Substitutions in a minibinder against a bacterial monooxygenase

The target is a bacterial monooxygenase: MSTPAISADSKVAMVLMKSEEADATIDVLQVDQPDVKIVDRGPYWYLEHPSEIRVDMARVSQEMGGKDITIGQWLVVMTTFVGRAETDDNSFRVTSEMLELNDPVPAAAS

The starting binder is: MEKLARKWLKFNQKLNPYVFKMKSKEEAKRIAKKAVKEFKKQYSEEEKKVIDIYAEGMMEMIDIYYEQNQ

All structures and binding outcomes described here are computed, not measured.

I need a binder at least as good as the starting design. Does F20Y+I53K+E56G clear that bar? Yes, it is predicted to surpass it and becomes the template, the design on which further mutants are built. Binder Y20 still rests against target V82, and K53 keeps the packing on target M17 and the backbone hydrogen bond to Y44. Binder position 56 only grazes Y44 before and after. These nearly unchanged contacts do not explain the gain.

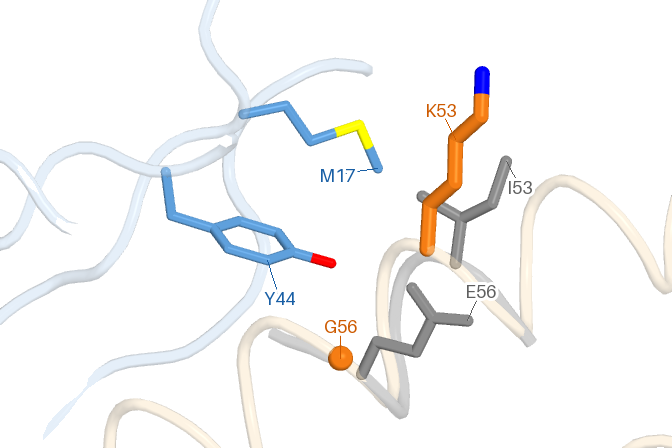
I53K+E56G beside target M17 and Y44, with old side chains in gray, new ones in orange and target residues in blue. Throughout, dashed lines are the polar contacts of just the one model drawn; the description keeps to bonds found in a majority of the models.

True or false: L9V+G56L makes the binder weaker. True, predicted binding falls, and the template stays. In the first helix, L9 reaches target L75 and F81, whereas the shorter valine reaches only F81. Binder L56 adds no real contact, and K53 loses its hydrogen bond to target Y44. Poorer hydrophobic filling is a plausible cause, though either substitution could be responsible.

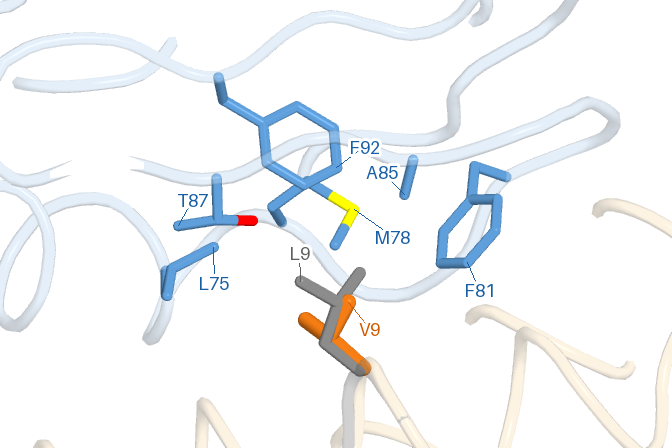
L9V near target L75 and F81, with the old binder laid onto the new pose.

Does I64E make this binder stickier to the target? No, it is predicted to be less sticky and is dropped. In the third helix, I64 lies against target R41 and Y46. Glutamate keeps the Y46 contact and forms a salt bridge with R41, but that pairing apparently does not repay the loss of nonpolar surface and the cost of taking a charge out of water.

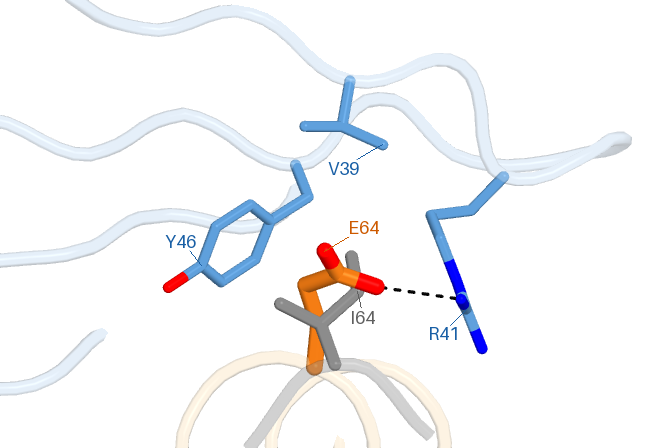
I64E with target V39, R41 and Y46.

Does K33R+M61P weaken or strengthen binding? It greatly weakens predicted binding, so neither substitution is kept. Binder position 33, in the second helix, has no lasting contact either way. M61 nestles among target A13, M14, V15, Y46, T80, F81 and V82, of which proline retains only V15 and T80. Proline also lacks the backbone NH that a helix uses for hydrogen bonding, making it the likelier culprit.

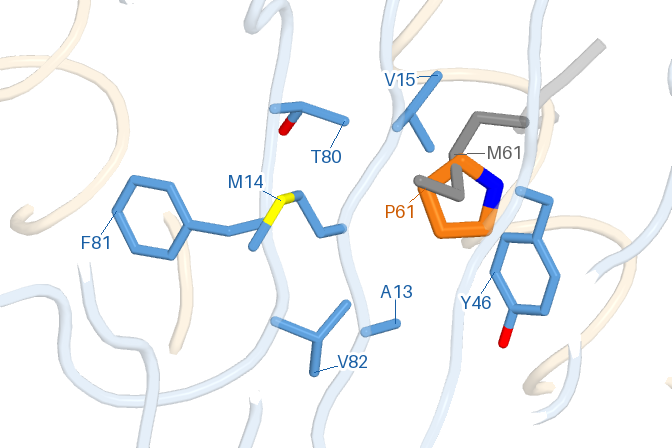
M61P among target V15, Y46, T80, F81 and V82.

Is the Y20L mutant at least as good as the template? Yes, it matches it in predicted binding, though without replacing it. Leucine meets target V82 just as tyrosine does, suggesting that this contact needs no aromatic ring. Binder M61 loses touch with target A13, M14 and V15 at no evident net cost.

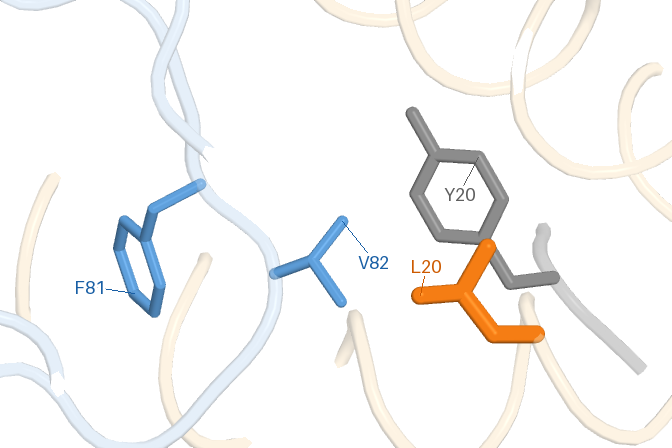
Y20L beside target F81 and V82.

True or false: L15I+M61Q weakens the binder. False; computed binding barely shifts, and the template stands. Binder position 15 stays out of steady contact. Q61 touches less of the target than methionine does but holds on to V15, T80 and V82. A flexible, uncharged side chain that suits a helix seems acceptable here.

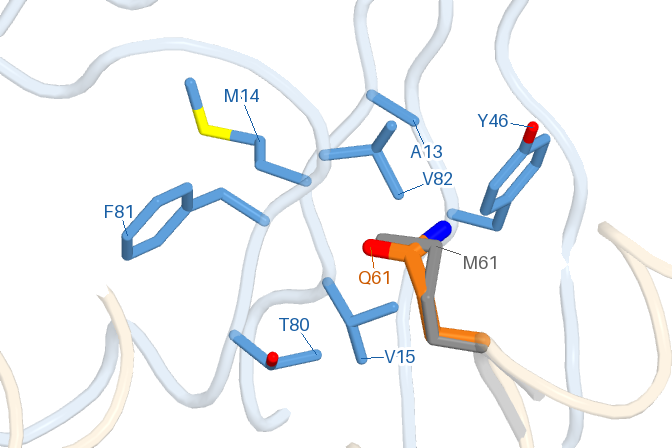
M61Q among target V15, T80, V82 and their neighbors.

Does V50L make the binder stickier? Yes, it is predicted to be stickier, and this mutant becomes the template. Valine at this third-helix position makes no steady contact, while leucine reaches target M17 and V76. The substitution comes alone, so the gain is its own, probably because the longer side chain covers hydrophobic surface that valine cannot reach.

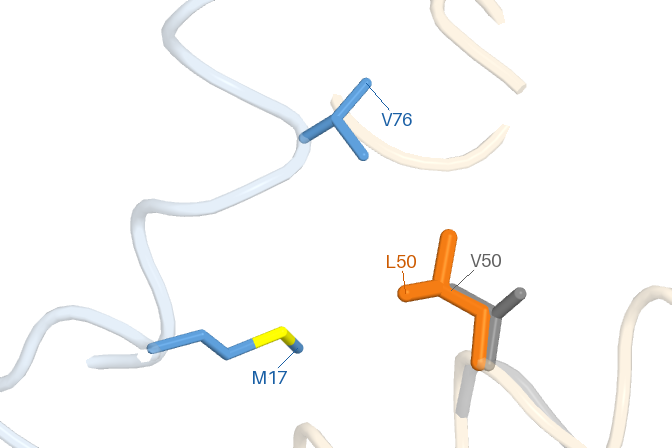
V50L with target M17 and V76, the old binder overlaid on the new pose.

Does Q13N+P17E weaken or strengthen binding? It weakens modelled binding and is set aside. Binder Q13 lies against target F81 and hydrogen-bonds to the backbone of A85; the shorter asparagine keeps only the packing here. Binder position 17 goes from brushing target E100 to brushing R84. The lost hydrogen bond may matter, but the two substitutions cannot be separated.

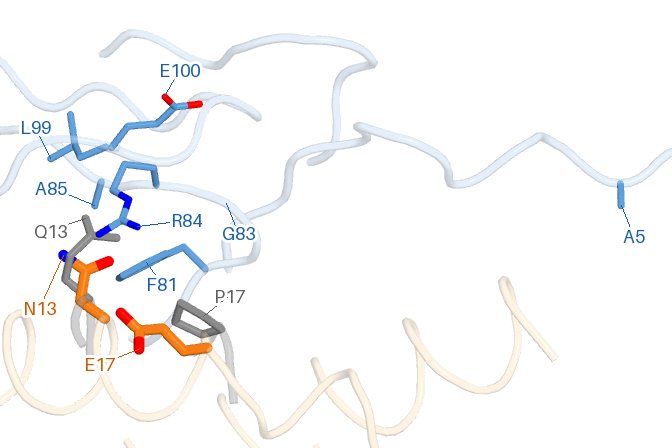
Q13N+P17E near target F81, R84, A85 and E100.

I need to match the template or beat it. Does K21G+E60L+M61Q manage that? No, its predicted binding falls far short, and it is discarded. Binder L60 keeps target Y44 and gains V15 but gives up the salt bridge to R41. Q61 contacts only target T80 and F81, and G21 merely skims target P4. The whole binder shifts, and its W8 loses a hydrogen bond to the target T79 backbone. Since M61Q is tolerated alongside L15I, suspicion falls on the lost salt bridge or on the combination.

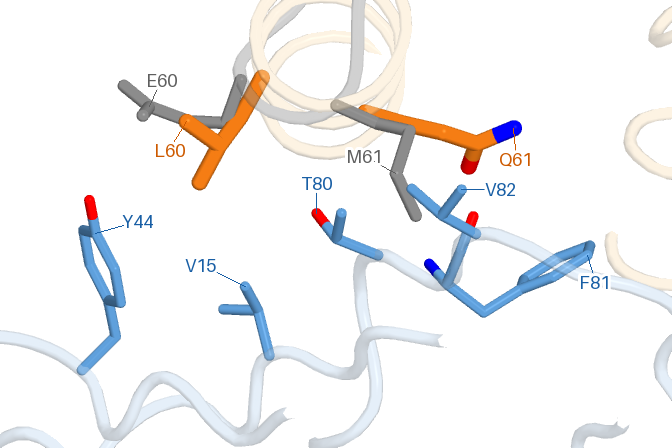
E60L+M61Q near target V15, Y44, T80 and F81, with the old binder laid onto the new pose.

True or false: E2G+I64A+Q68M makes a weaker binder. True, by prediction, so the template is unchanged. Binder G2 loses the packing against target G72 and Q73 and the hydrogen bond to the Q73 backbone. A64 still meets target R41 and Y46, with a smaller side chain. M68 trades a hydrogen bond to target E48 for contact with K37, V39 and Y46. Any of these changes could contribute.

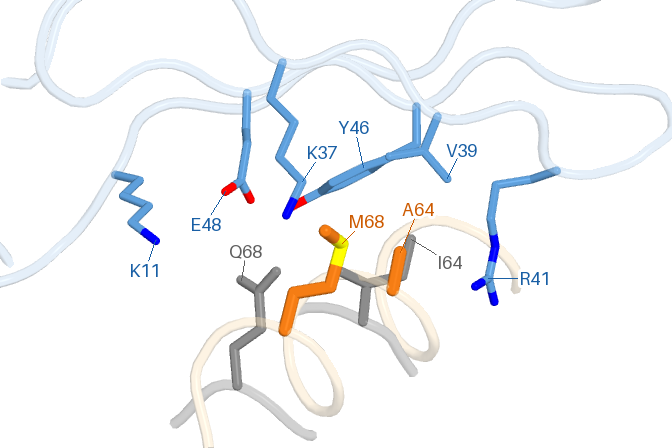
I64A+Q68M with target K37, V39, R41, Y46 and E48.

Does M1G+Y54K make the binder stickier? Yes, it is computed to be stickier, and both substitutions enter the template. Binder position 1 hardly touches target V76 in either form. Y54 lies against target M17, V76 and T79 and hydrogen-bonds to the V76 backbone. Lysine keeps the T79 contact and bonds to the backbones of L75, V76 and M78. Its positive tip probably suits the carbonyl oxygens exposed where this target helix ends, although Y54K is not tested alone.

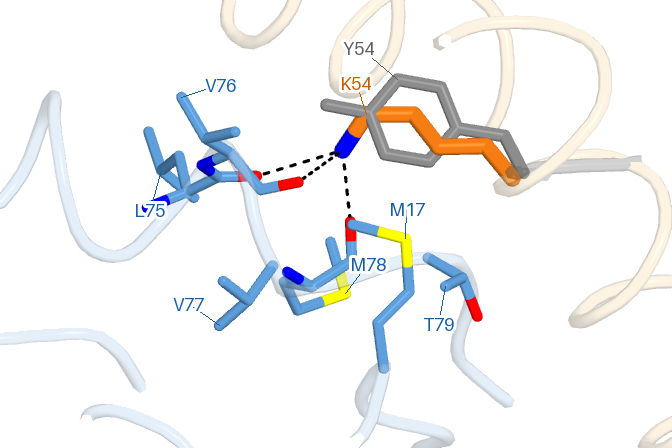
Y54K beside target L75, V76, M78 and T79.

Does K53A+M61R+Y65R weaken or strengthen binding? It weakens predicted binding and is not carried forward. Binder A53 loses target M17, R61 retains only target V82 from methionine's broad patch, and R65 leaves V82 for a salt bridge with target D9. All three give up packing, and a charge at position 61 is likely a poor match for that largely nonpolar surface.

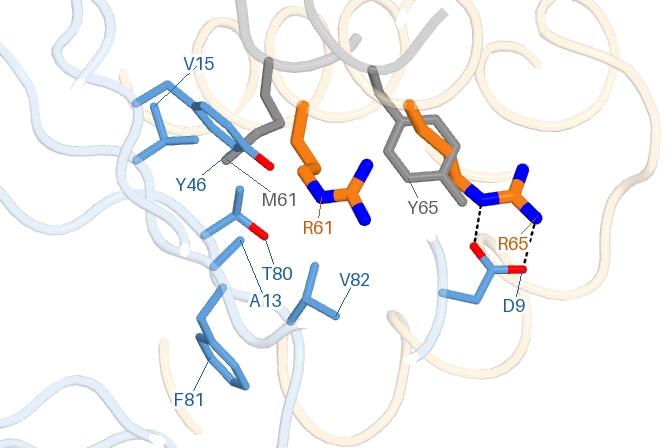
M61R+Y65R near target D9, V15, Y46 and V82.

Does R6T clear the bar set by the template? Yes, it draws level in predicted binding, and the template keeps R6. Arginine leans on target L75, which threonine scarcely reaches, and binder E2 loses its hydrogen bond to the target Q73 backbone. Neither contact appears essential.

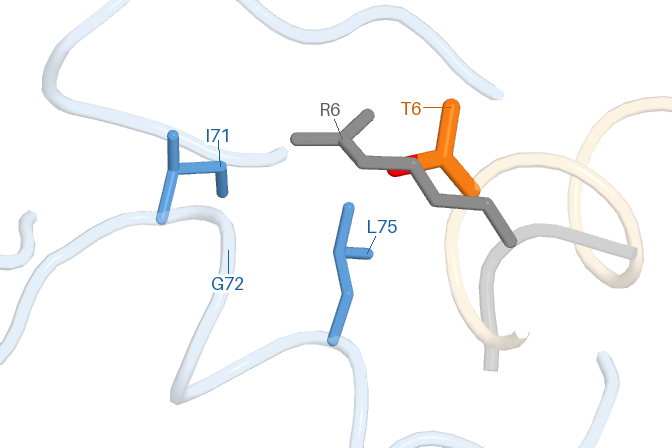
R6T with target I71, G72 and L75.

True or false: R6F+K53I weakens binding. False; modelled binding hardly moves, and the template stays. Binder F6 touches target G72 as well as L75, while I53 keeps lysine's contacts with target M17 and Y44. Hydrogen bonds from binder E2 and N16 to target Q73 and T80 disappear. Position 53 seems not to need a charge, unless the substitutions offset each other.

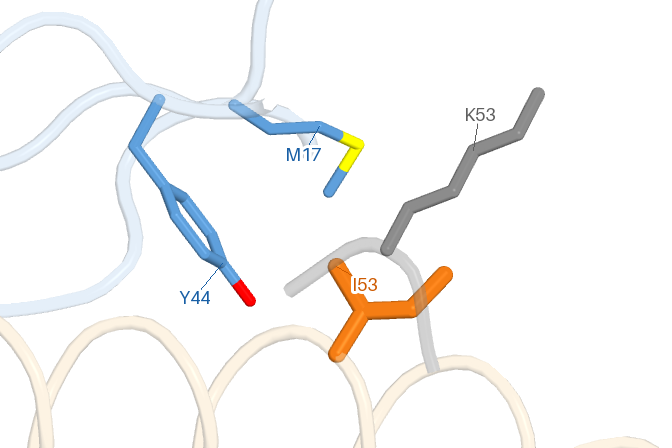
K53I beside target M17 and Y44.

Does E2H+G57F+Q68V make the binder stickier? No, it is expected to be less sticky and is dropped. Binder G57 makes a backbone hydrogen bond to target Y44. Phenylalanine instead presses against target V15, M17, Y44 and T79, and binder K53 also loses its bond to Y44. H2 and V68 forfeit hydrogen bonds to target Q73 and E48, respectively. Bulk at position 57 may hinder the helix's close approach, though the other losses could count too.

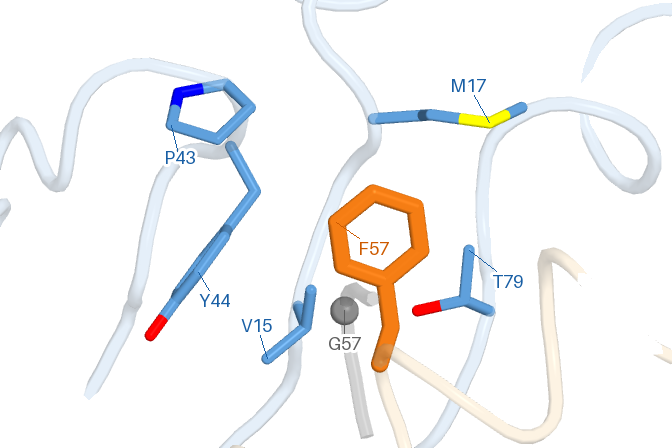
G57F among target V15, M17, Y44 and T79.

Does Q13N+E27K+G57L weaken or strengthen binding? It weakens computed binding, leaving the template in place. This time binder N13 keeps the hydrogen bond to target A85, and position 27 has no steady contact. L57 exchanges the backbone bond to target Y44 for packing on V15, Y44 and T79, while binder N12 and N16 lose their bonds to target T80. Crowding at position 57 is again plausible, but Q13N also appears in another mutant predicted to be weaker.

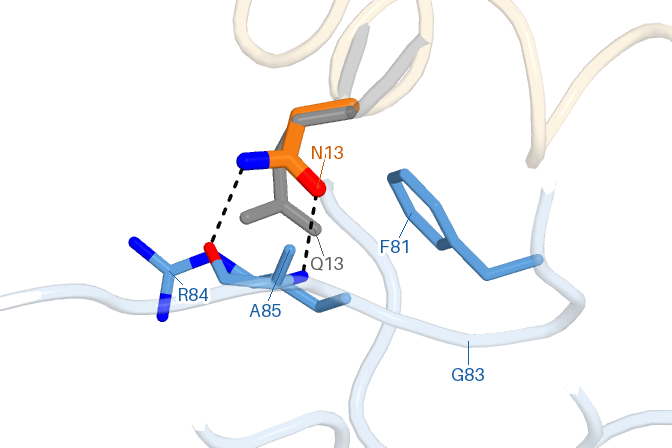
Q13N near target F81, G83, R84 and A85, the old binder overlaid on the new pose.

I need a binder no worse than the template. Does A5L+E60R qualify? No, it falls short in predicted binding and is not kept. Binder L5 touches target L75 and V76, as alanine does. R60 stays against target Y44 but replaces the salt bridge to R41 with a hydrogen bond to its backbone. Placing like charges together is a reasonable explanation, although the larger L5 may contribute, since several first-helix contacts rearrange.

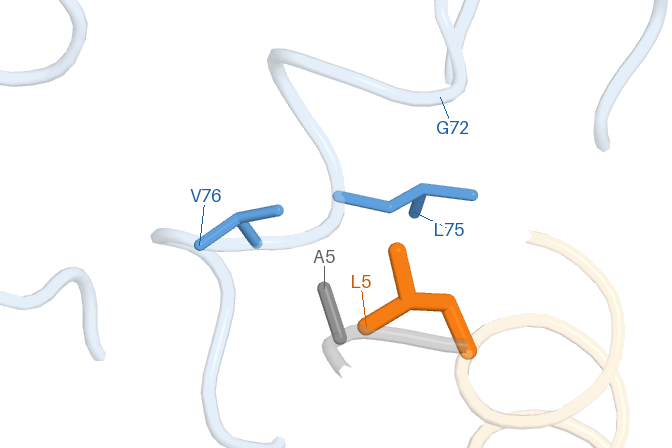
A5L with target G72, L75 and V76.

True or false: E67F makes the binder weaker. False; predicted binding is about the same, and the template retains E67. Glutamate only brushes target R41, and phenylalanine finds no steady partner, so its ring seems to have nothing to cover. New contacts from binder P17, Y18 and K21 to target L101 bring no clear benefit.

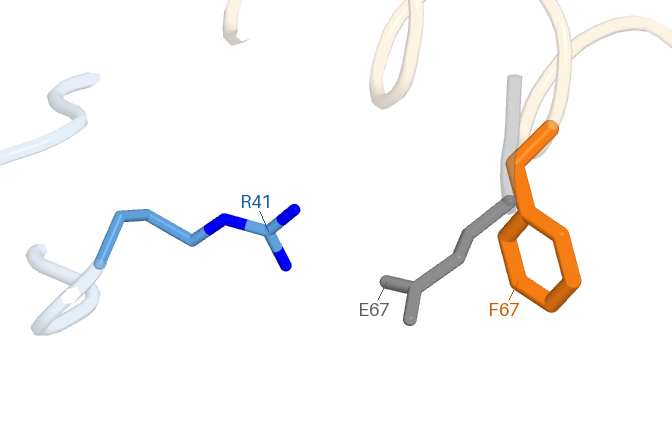
E67F near target R41.

Does R6M make the binder stickier? No, it is predicted to be about equally sticky, so R6 remains. Methionine rests on target L75 as arginine does, while binder E2 loses its hydrogen bond to target Q73. Together with the threonine and phenylalanine mutants, this suggests that position 6 is permissive.

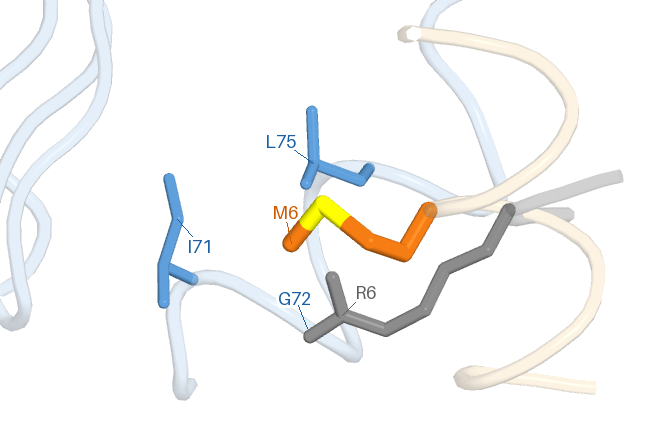
R6M beside target I71, G72 and L75.

The best design overall carries M1G+F20Y+V50L+I53K+Y54K+E56G and is predicted to bind far better than the start, with a confidently modelled interface. Its sequence is: GEKLARKWLKFNQKLNPYVYKMKSKEEAKRIAKKAVKEFKKQYSEEEKKLIDKKAGGMMEMIDIYYEQNQ

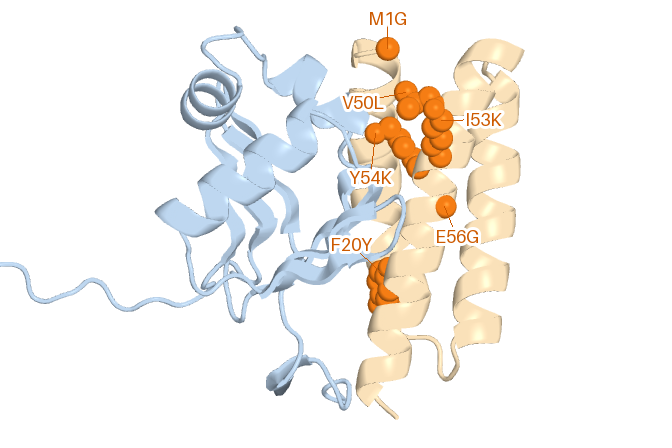
The final complex, with the target in pale blue, the binder in pale orange and side chains that differ from the start as orange spheres.

The predictions favor a binder that engages this target through its first and third helices. On the third helix, the clearest preferences are leucine at 50, long enough to reach target M17 and V76, and isoleucine over glutamate at 64, against target R41 and Y46. Mutants with several substitutions also point to lysine at 54 for the target backbone at L75, V76 and M78, glycine at 57 for close approach to target Y44, and glutamate at 60 opposite target R41. Binder position 61 suits a flexible, uncharged side chain over target V15, T80 and V82, with methionine making the broadest contact.

On the first helix, the favored design places L9 against target L75 and F81, and Y20, for which leucine also serves, against target V82. Binder W8, N12, Q13 and N16 supply hydrogen bonds along the target stretch from T79 to A85. Binder positions 6 and 67 tolerate the changes tried.

The predictions argue against proline or arginine at binder position 61, bulk at 57, removing or reversing the charge at 60, and shortening 9 or 13, although each of these warnings rests on combined substitutions. A new salt bridge or extra packing is no assurance of stronger predicted binding when it displaces an interaction that already fits.